# Mutations in a helical minibinder against a YchJ-like protein

A leucine in a surface loop marks the site that an 83-residue minibinder is modelled to occupy on a bacterial YchJ-like middle NTF2-like domain-containing protein.

Target sequence, possibly a single domain: MLKPCPCGTGINFETCCQPHLLGLEKPDSAEKLLRSRYTAFVAGEIDYICNTHHPETRKDLDRNSLKEWSKNSEWKGLEIIQSVAGKSEHENVIEFIAKYQQEGQLHKHHETSLFKRQEDQWYFFDVQKNLPIKNEDQIGRNDPCRCGSGKKFKKCCFKK

Starting binder: GELRRFLRRLLRKFRRKYRRYRRRGVNEKTFRKLRKFLRKLFRIFIRLLKENEGNPEAQEEIFEALSELVRIYLEFRRELRNQ

Computed backbone of the complex, before any changes:
Amino acid sequence: MLKPCPCGTGINFETCCQPHLLGLEKPDSAEKLLRSRYTAFVAGEIDYICNTHHPETRKDLDRNSLKEWSKNSEWKGLEIIQSVAGKSEHENVIEFIAKYQQEGQLHKHHETSLFKRQEDQWYFFDVQKNLPIKNEDQIGRNDPCRCGSGKKFKKCCFKK
Amino acid sequence: GELRRFLRRLLRKFRRKYRRYRRRGVNEKTFRKLRKFLRKLFRIFIRLLKENEGNPEAQEEIFEALSELVRIYLEFRRELRNQ
Repeated sequence: MLKPCPCGTGINFETCCQPHLLGLEKPDSAEKLLRSRYTAFVAGEIDYICNTHHPETRKDLDRNSLKEWSKNSEWKGLEIIQSVAGKSEHENVIEFIAKYQQEGQLHKHHETSLFKRQEDQWYFFDVQKNLPIKNEDQIGRNDPCRCGSGKKFKKCCFKK
Repeated sequence: GELRRFLRRLLRKFRRKYRRYRRRGVNEKTFRKLRKFLRKLFRIFIRLLKENEGNPEAQEEIFEALSELVRIYLEFRRELRNQ
């Protein structure tokens, strides 16, 4: 009866993402919003996806394309790679991989996206469109780190 | 016991709201009213789950009742979307 939520928290769907999809509670962090939007794709909850897209960027949304992607995909998981604060406490940048299978082929949708909180509600704002194909071998040691810390790469993510 | 009887009472109340709003008309206004009532019940169910930590039988009964509420709500939503 009880199923783990598709978003990968290990919590039962009924108390994890389902309340968000039903409009009973709002996600209280960008990460919870991301997880709920992923679960909405799994469940075909297209209205939720559209309504949690930020009003400033929502007008370019193609509802039918979202519906087709959700319907035609067998969703295989969500991996959150990095979550960092943006310009303020009302912004968060999340790098993630959503895995799905279409026509027997596995696809990994790798995205880094901005989330914004407005009127105490988190929204997906937009993909970070100016980011190159990410290959850490291509970033110089003295270049600014791409995590948004403001430090040189060699003194931040390179030091791992 | 008392938990099962309480859950049945909540389900009965929700079913009455569902039937009442359905008779008034399946539209955005009645849907929002049904959702508002479900939201109140959901908060009660969360409290019941916390009060019954460590009691698997009670947990299962609470989740089963919650699932039935959601099933009824989604039936209303499906009917709305088919208009």

All structures and outcomes here come from computational prediction, and none is measured in an assay.

That leucine, target Leu24, lies against the binder's second helix, as do target Pro19, Gly23 and Glu25. The binder's third helix runs from target Leu2, Glu14 and Thr15, past Gln18 and Leu22, to the acidic Glu45 and Asp47. Each variant adds one mutation to the incumbent, the best design so far, and only an improvement is carried forward.

## 1. Leu38 to Phe

Binder Leu38, in the second helix, rests against target Leu24. Due to the mutation to Phe, the predicted interaction is undermined. The ring reaches target Leu22 as well as Leu24, but contacts shift elsewhere, and binder Arg35 and Arg39 lose their hold on target Gly23. The extra bulk probably displaces the helix.

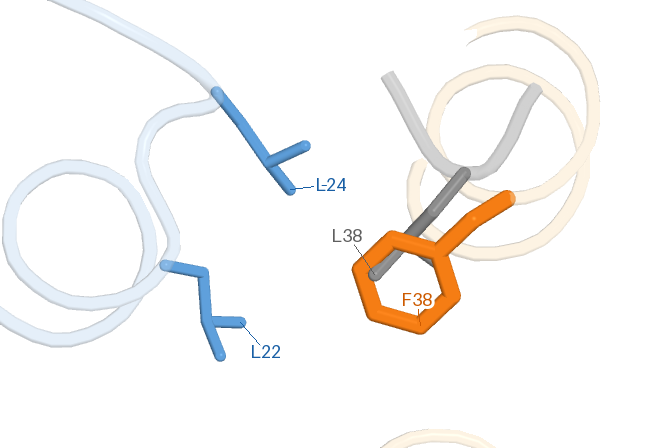
Leu38 to Phe, with the old side chain in gray, the new one in orange, and target Leu22 and Leu24 in blue. These views use one predicted model apiece and draw its polar contacts as dashes; the text counts only contacts that most of the models share.

## 2. Arg35 to Leu

Binder Arg35, a turn earlier, lies against target Gly23. With Leu in its place, predicted binding is sharply down versus the incumbent. Leu35 only grazes target Leu22, Gly23 and Leu24, and binder Arg39 loses its hydrogen bond to the Leu24 backbone. Leucine may lack the reach or charge needed here.

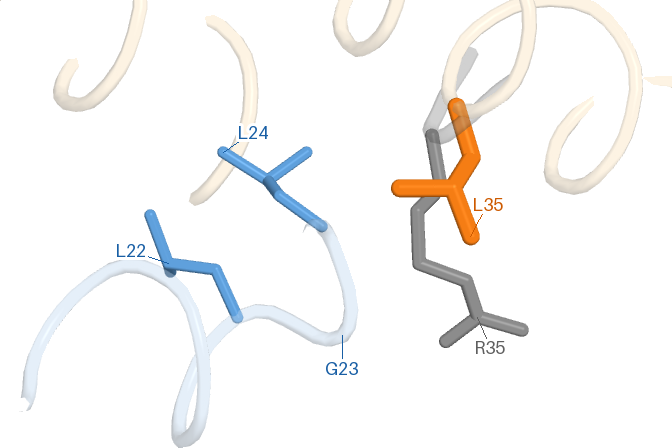
Arg35 to Leu beside target Leu22, Gly23 and Leu24.

## 3. Leu38 to Gly

Glycine removes the side chain with which binder Leu38 meets target Leu24. Predicted affinity following this mutation turns out lower. Gly38 makes almost no contact with Leu24, and binder Arg39 no longer bonds to that residue's backbone. Lost hydrophobic packing is a likely cause, and glycine may also loosen the helix.

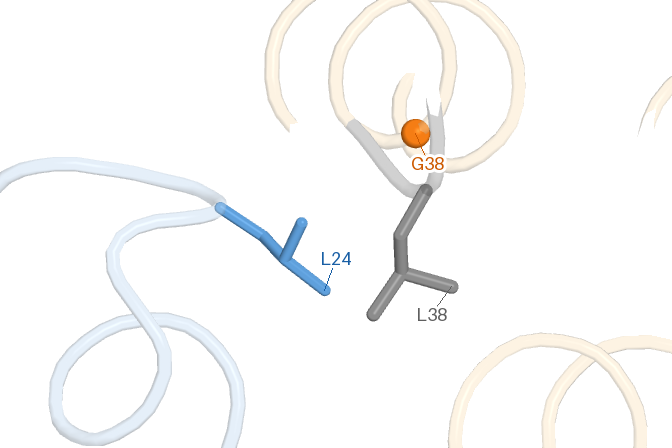
Leu38 to Gly beside target Leu24.

## 4. Tyr73 to Val

Binder Tyr73, in the third helix, presses against target Leu22 and hydrogen-bonds to its backbone. In terms of predicted binding, the mutation to Val is a step backward from the incumbent. Val73 has no stable contact with the target, probably because its short, branched side chain cannot span the gap to Leu22.

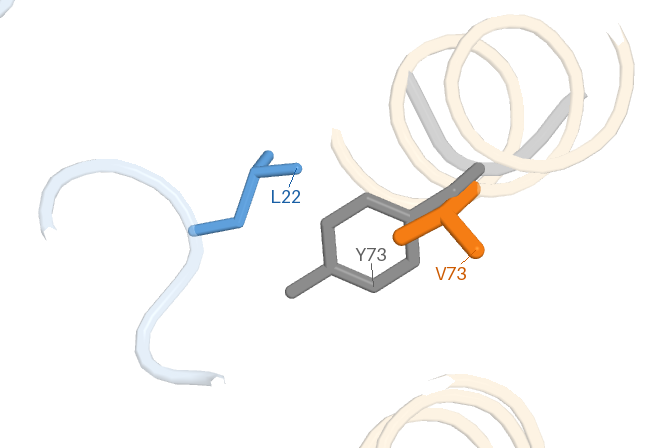
Tyr73 to Val beside target Leu22.

## 5. Arg39 to Tyr

Binder Arg39, in the second helix, lies along target Leu24 and hydrogen-bonds to the backbone of Gly23 and Leu24. After the mutation to Tyr, the binder is expected to show a large loss in affinity. The variant cannot be placed reliably, so its contacts are unknown. A rigid ring plausibly cannot replace a flexible donor to backbone carbonyls.

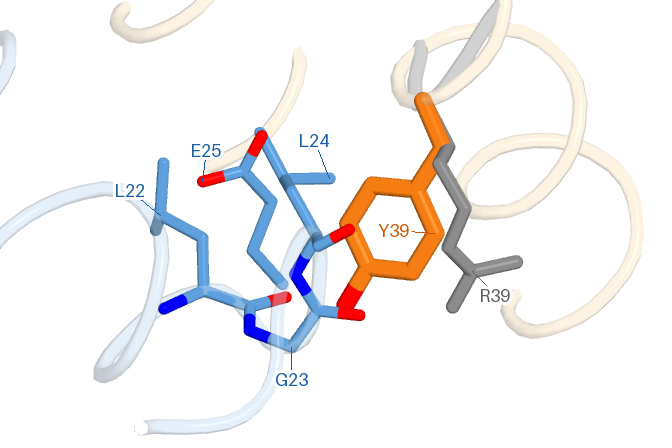
Arg39 to Tyr, superimposed on the earlier design's pose, with target Leu22, Gly23, Leu24 and Glu25.

## 6. Arg35 to Ile

Isoleucine replaces binder Arg35 where it meets target Gly23. The Ile35 variant is predicted to bind far less strongly than the incumbent. Its position on the target is too uncertain to assign contacts. As with leucine, a shorter, uncharged side chain seems a poor substitute for arginine.

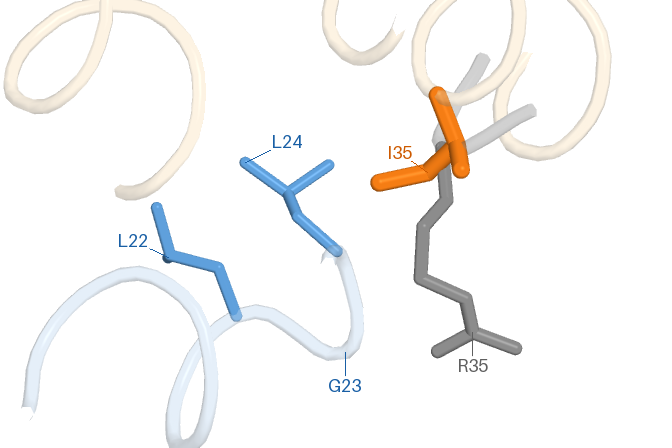
Arg35 to Ile, shown with target Leu22, Gly23 and Leu24.

## 7. Phe63 to Tyr

Binder Phe63, in the third helix, sits against target Leu2, Glu14 and Thr15. Due to the mutation to Tyr, the modelled interaction is reinforced, and this variant becomes the incumbent. Tyr63 keeps those contacts and adds packing and a hydrogen bond with target Asn12. A ring in this largely polar patch may fit better when it carries a hydroxyl.

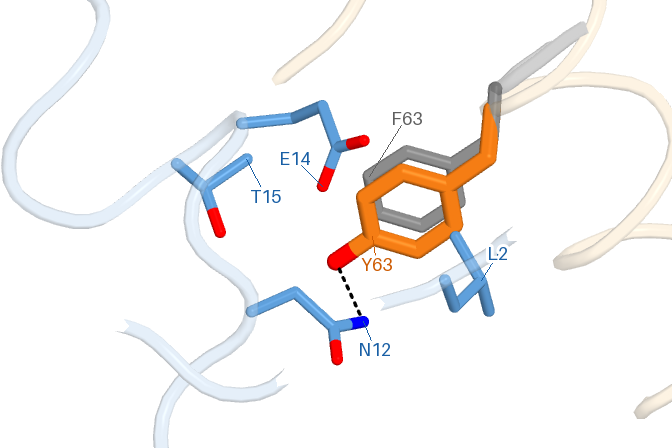
Phe63 to Tyr among target Leu2, Asn12, Glu14 and Thr15.

## 8. Phe42 to Arg

Binder Phe42, in the second helix, covers target Pro19, Leu24 and Glu25. With Arg at this position, computed binding is far down versus the incumbent. Arg42 still touches Pro19, forms a salt bridge with Glu25 and bonds to the target Glu14 backbone, but it leaves Leu24. The new polar contacts apparently cannot repay the loss of a broad hydrophobic face.

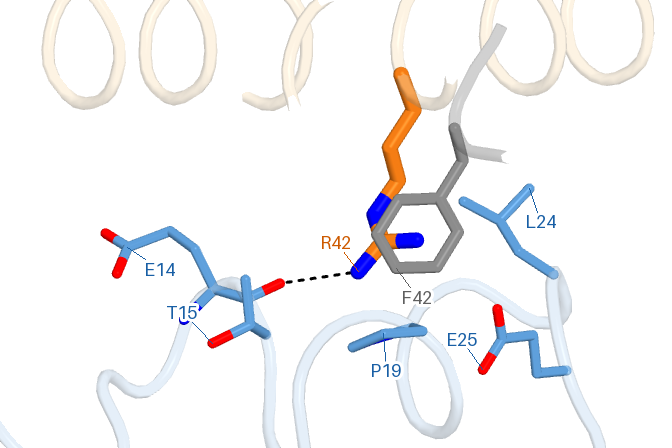
Phe42 to Arg with target Glu14, Thr15, Pro19, Leu24 and Glu25.

## 9. Glu60 to Asn

Binder Glu60, in the third helix, has no lasting contact with the target. Predicted affinity following the mutation to Asn turns out essentially unchanged. Asn60 also stays clear of the target, which probably explains why removing the charge matters little.

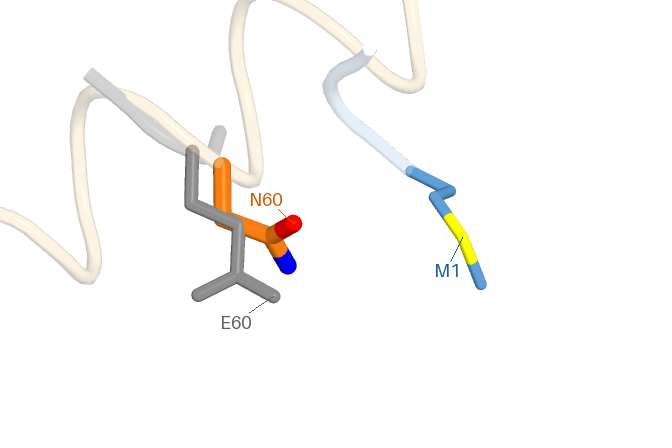
Glu60 to Asn, shown with target Met1.

## 10. Glu64 to Trp

Binder Glu64, a turn further along, likewise lacks a stable partner on the target. In terms of predicted binding, the mutation to Trp is neither a gain nor a loss. Trp64 finds no partner either, suggesting that size alone cannot bring this position into the interface.

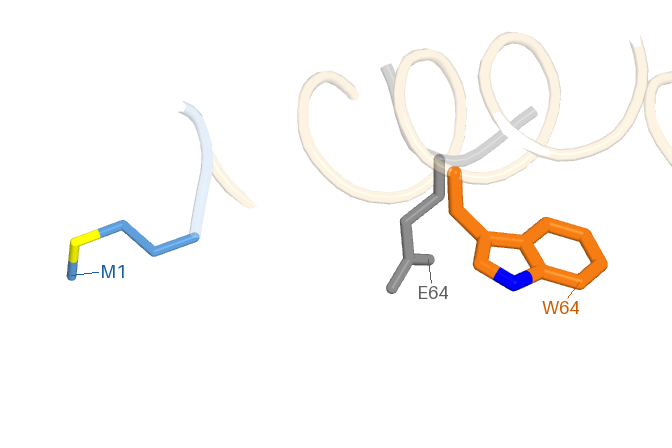
Glu64 to Trp, shown with target Met1.

## 11. Arg35 to Glu

This mutation reverses the charge of binder Arg35, which touches target Gly23. After the change, the binder is predicted to show a large loss in affinity relative to the incumbent. No dependable bound arrangement emerges. Repulsion from the site's acidic residues may contribute, but the neutral replacements also fare badly, which points to the loss of arginine itself.

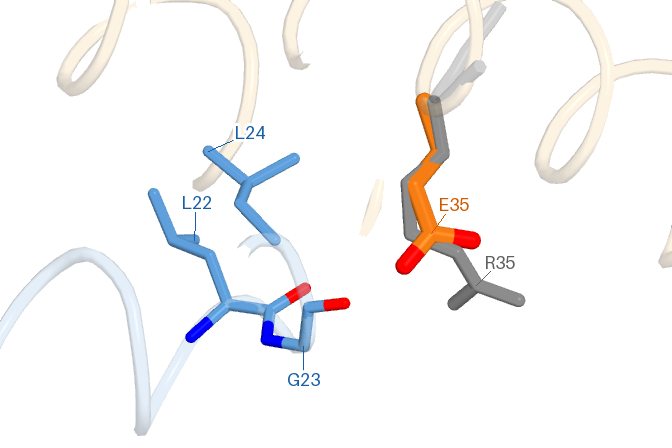
Arg35 to Glu, shown with target Leu22, Gly23 and Leu24.

## 12. Arg81 to Lys

In the incumbent, binder Arg81 forms a salt bridge from the end of the third helix to target Asp47. The Lys81 variant is predicted to bind about as strongly. Lysine keeps the bridge, so either long, positive side chain appears to serve.

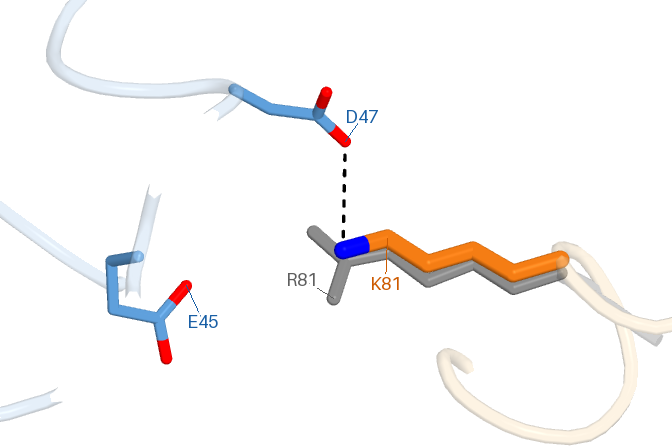
Arg81 to Lys with target Glu45 and Asp47.

## 13. Phe42 to Met

Methionine puts a flexible hydrophobic chain where binder Phe42 meets target Pro19, Leu24 and Glu25. Due to this mutation, the predicted interaction is severely undermined. Met42 retains only Leu24, and binder Ile46 and Tyr63 both lose target Thr15. Together with the Arg42 variant, this suggests that the site favors a flat ring spanning Pro19 and Leu24.

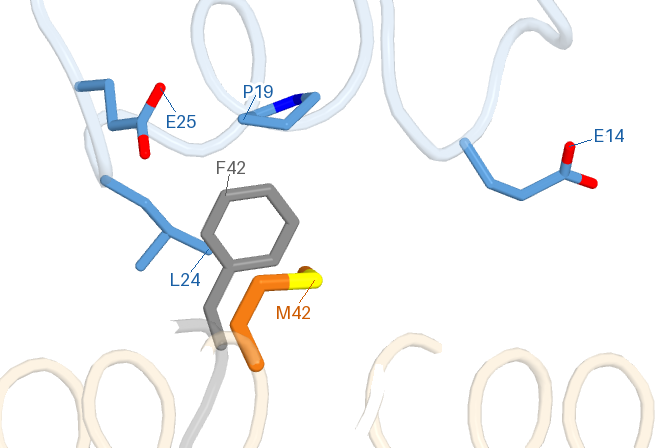
Phe42 to Met with target Glu14, Pro19, Leu24 and Glu25.

## 14. Tyr63 to Gly

Binder Tyr63 contacts target Leu2, Asn12, Glu14 and Thr15, with a hydrogen bond to Asn12. With Gly in its place, predicted binding is roughly flat versus the incumbent, so Tyr63 stays. Gly63 merely brushes Leu2, while binder Phe42 trades target Glu25 for Glu14, Gln18 and Leu22. This repacking may compensate, though the contacts do not fully explain why losing the ring costs so little.

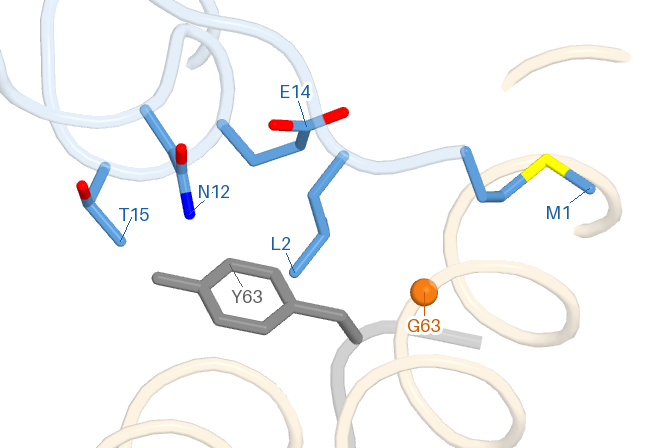
Tyr63 to Gly with target Met1, Leu2, Asn12, Glu14 and Thr15.

## 15. Glu60 to Asp

Aspartate keeps the charge but shortens binder Glu60, which has no regular target partner. Computed affinity following the mutation turns out about the same. Asp60 just skims target Met1, a contact probably too slight to matter.

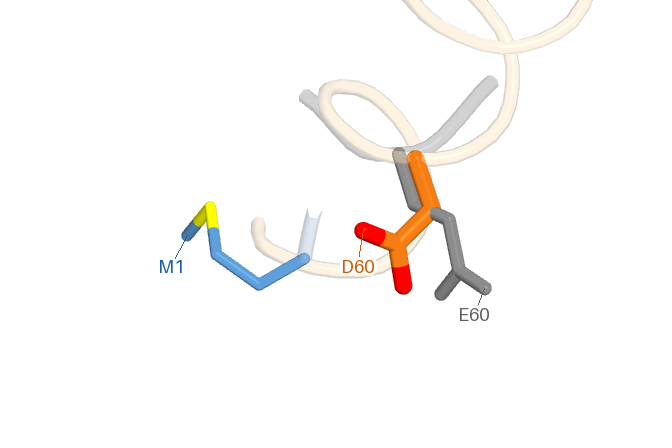
Glu60 to Asp, shown with target Met1.

## 16. Leu38 to Met

Methionine offers an unbranched chain of similar volume where binder Leu38 touches target Leu24. In terms of modelled binding, the mutation is neither a gain nor a loss. Met38 preserves the packing, although binder Arg39 loses its bond to the Leu24 backbone. Set beside Phe and Gly, this suggests a preference for a medium-sized hydrophobic residue.

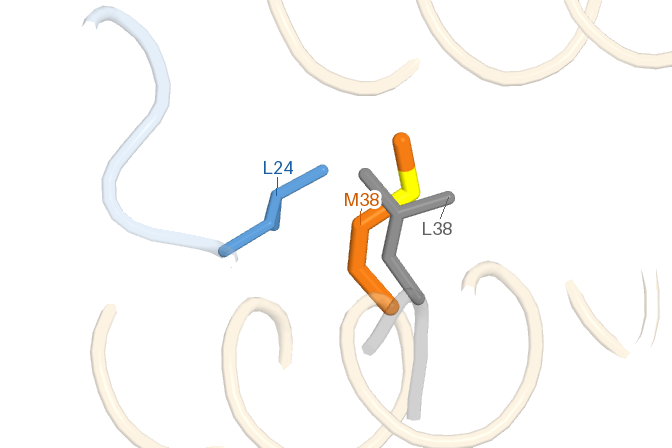
Leu38 to Met beside target Leu24.

## 17. Leu74 to Met

Binder Leu74, in the third helix, leans on target Leu22 in the incumbent. After the mutation to Met, the binder is expected to show parity in affinity. Met74 meets the same leucine, so the two hydrophobic side chains appear interchangeable here.

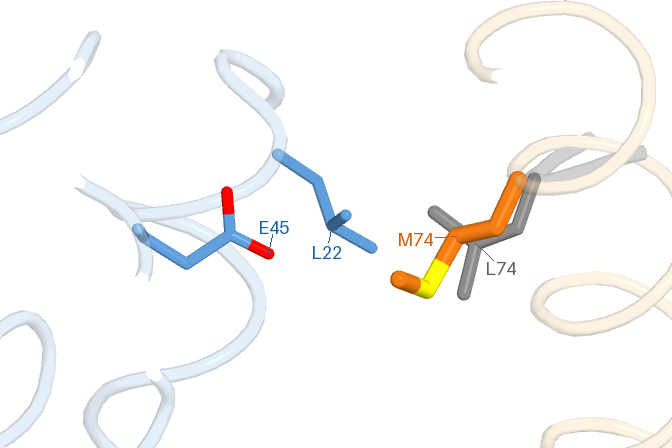
Leu74 to Met with target Leu22 and Glu45.

## 18. Tyr73 to Phe

Phenylalanine removes the hydroxyl from binder Tyr73, which lies against target Leu22 and bonds to its backbone. The Phe73 variant is predicted to bind more strongly and becomes the incumbent. The ring stays on Leu22 without the hydrogen bond, and binder Arg39 loses its bond to the target Leu24 backbone. Given the Val73 result, ring packing seems to be what counts. The contacts do not explain the gain, though the hydroxyl may cost more to remove from water than its bond returns.

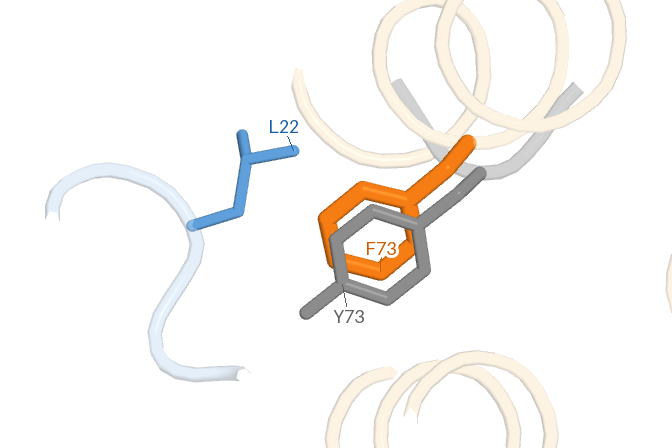
Tyr73 to Phe beside target Leu22.

## The resulting design and the target's preferences

The best design carries Phe63 to Tyr and Tyr73 to Phe, and its predicted binding is far better than that of the starting binder.

Final binder: GELRRFLRRLLRKFRRKYRRYRRRGVNEKTFRKLRKFLRKLFRIFIRLLKENEGNPEAQEEIYEALSELVRIFLEFRRELRNQ

Its interface is modelled with confidence, and binder Tyr63 now hydrogen-bonds to target Thr15 as well as Asn12.

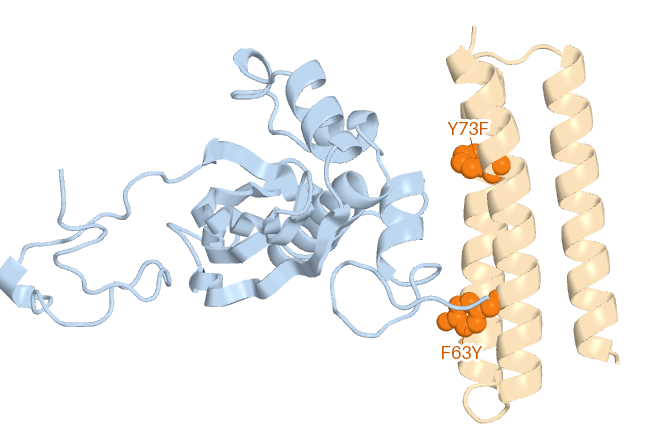
The whole final complex, with the target in pale blue, the binder in pale orange, and the mutated side chains Tyr63 and Phe73 as orange spheres.

The predictions favor a binder whose second helix closely fits the target loop around Leu24. They call for Arg35 against target Gly23, although that modest contact does not fully explain the position's sensitivity, and for Arg39 bonding to the loop backbone. Binder position 42 is best served by a phenylalanine across target Pro19 and Leu24, and position 38 by Leu or Met.

On the third helix, the predictions favor Phe73 against target Leu22, with Leu or Met at 74. Tyr is preferred to Phe at 63, though Gly does about as well as Tyr. Either Arg or Lys at 81 pairs with target Asp47, while binder Ile46, Val70 and Arg77 make contacts whose importance is untested. The mutations tried at 60 and 64 offer no benefit.

The changes to avoid, by these predictions, are shorter hydrophobic or acidic residues at 35, Tyr at 39, Phe or Gly at 38, and loss of the aromatic ring at 42 or 73.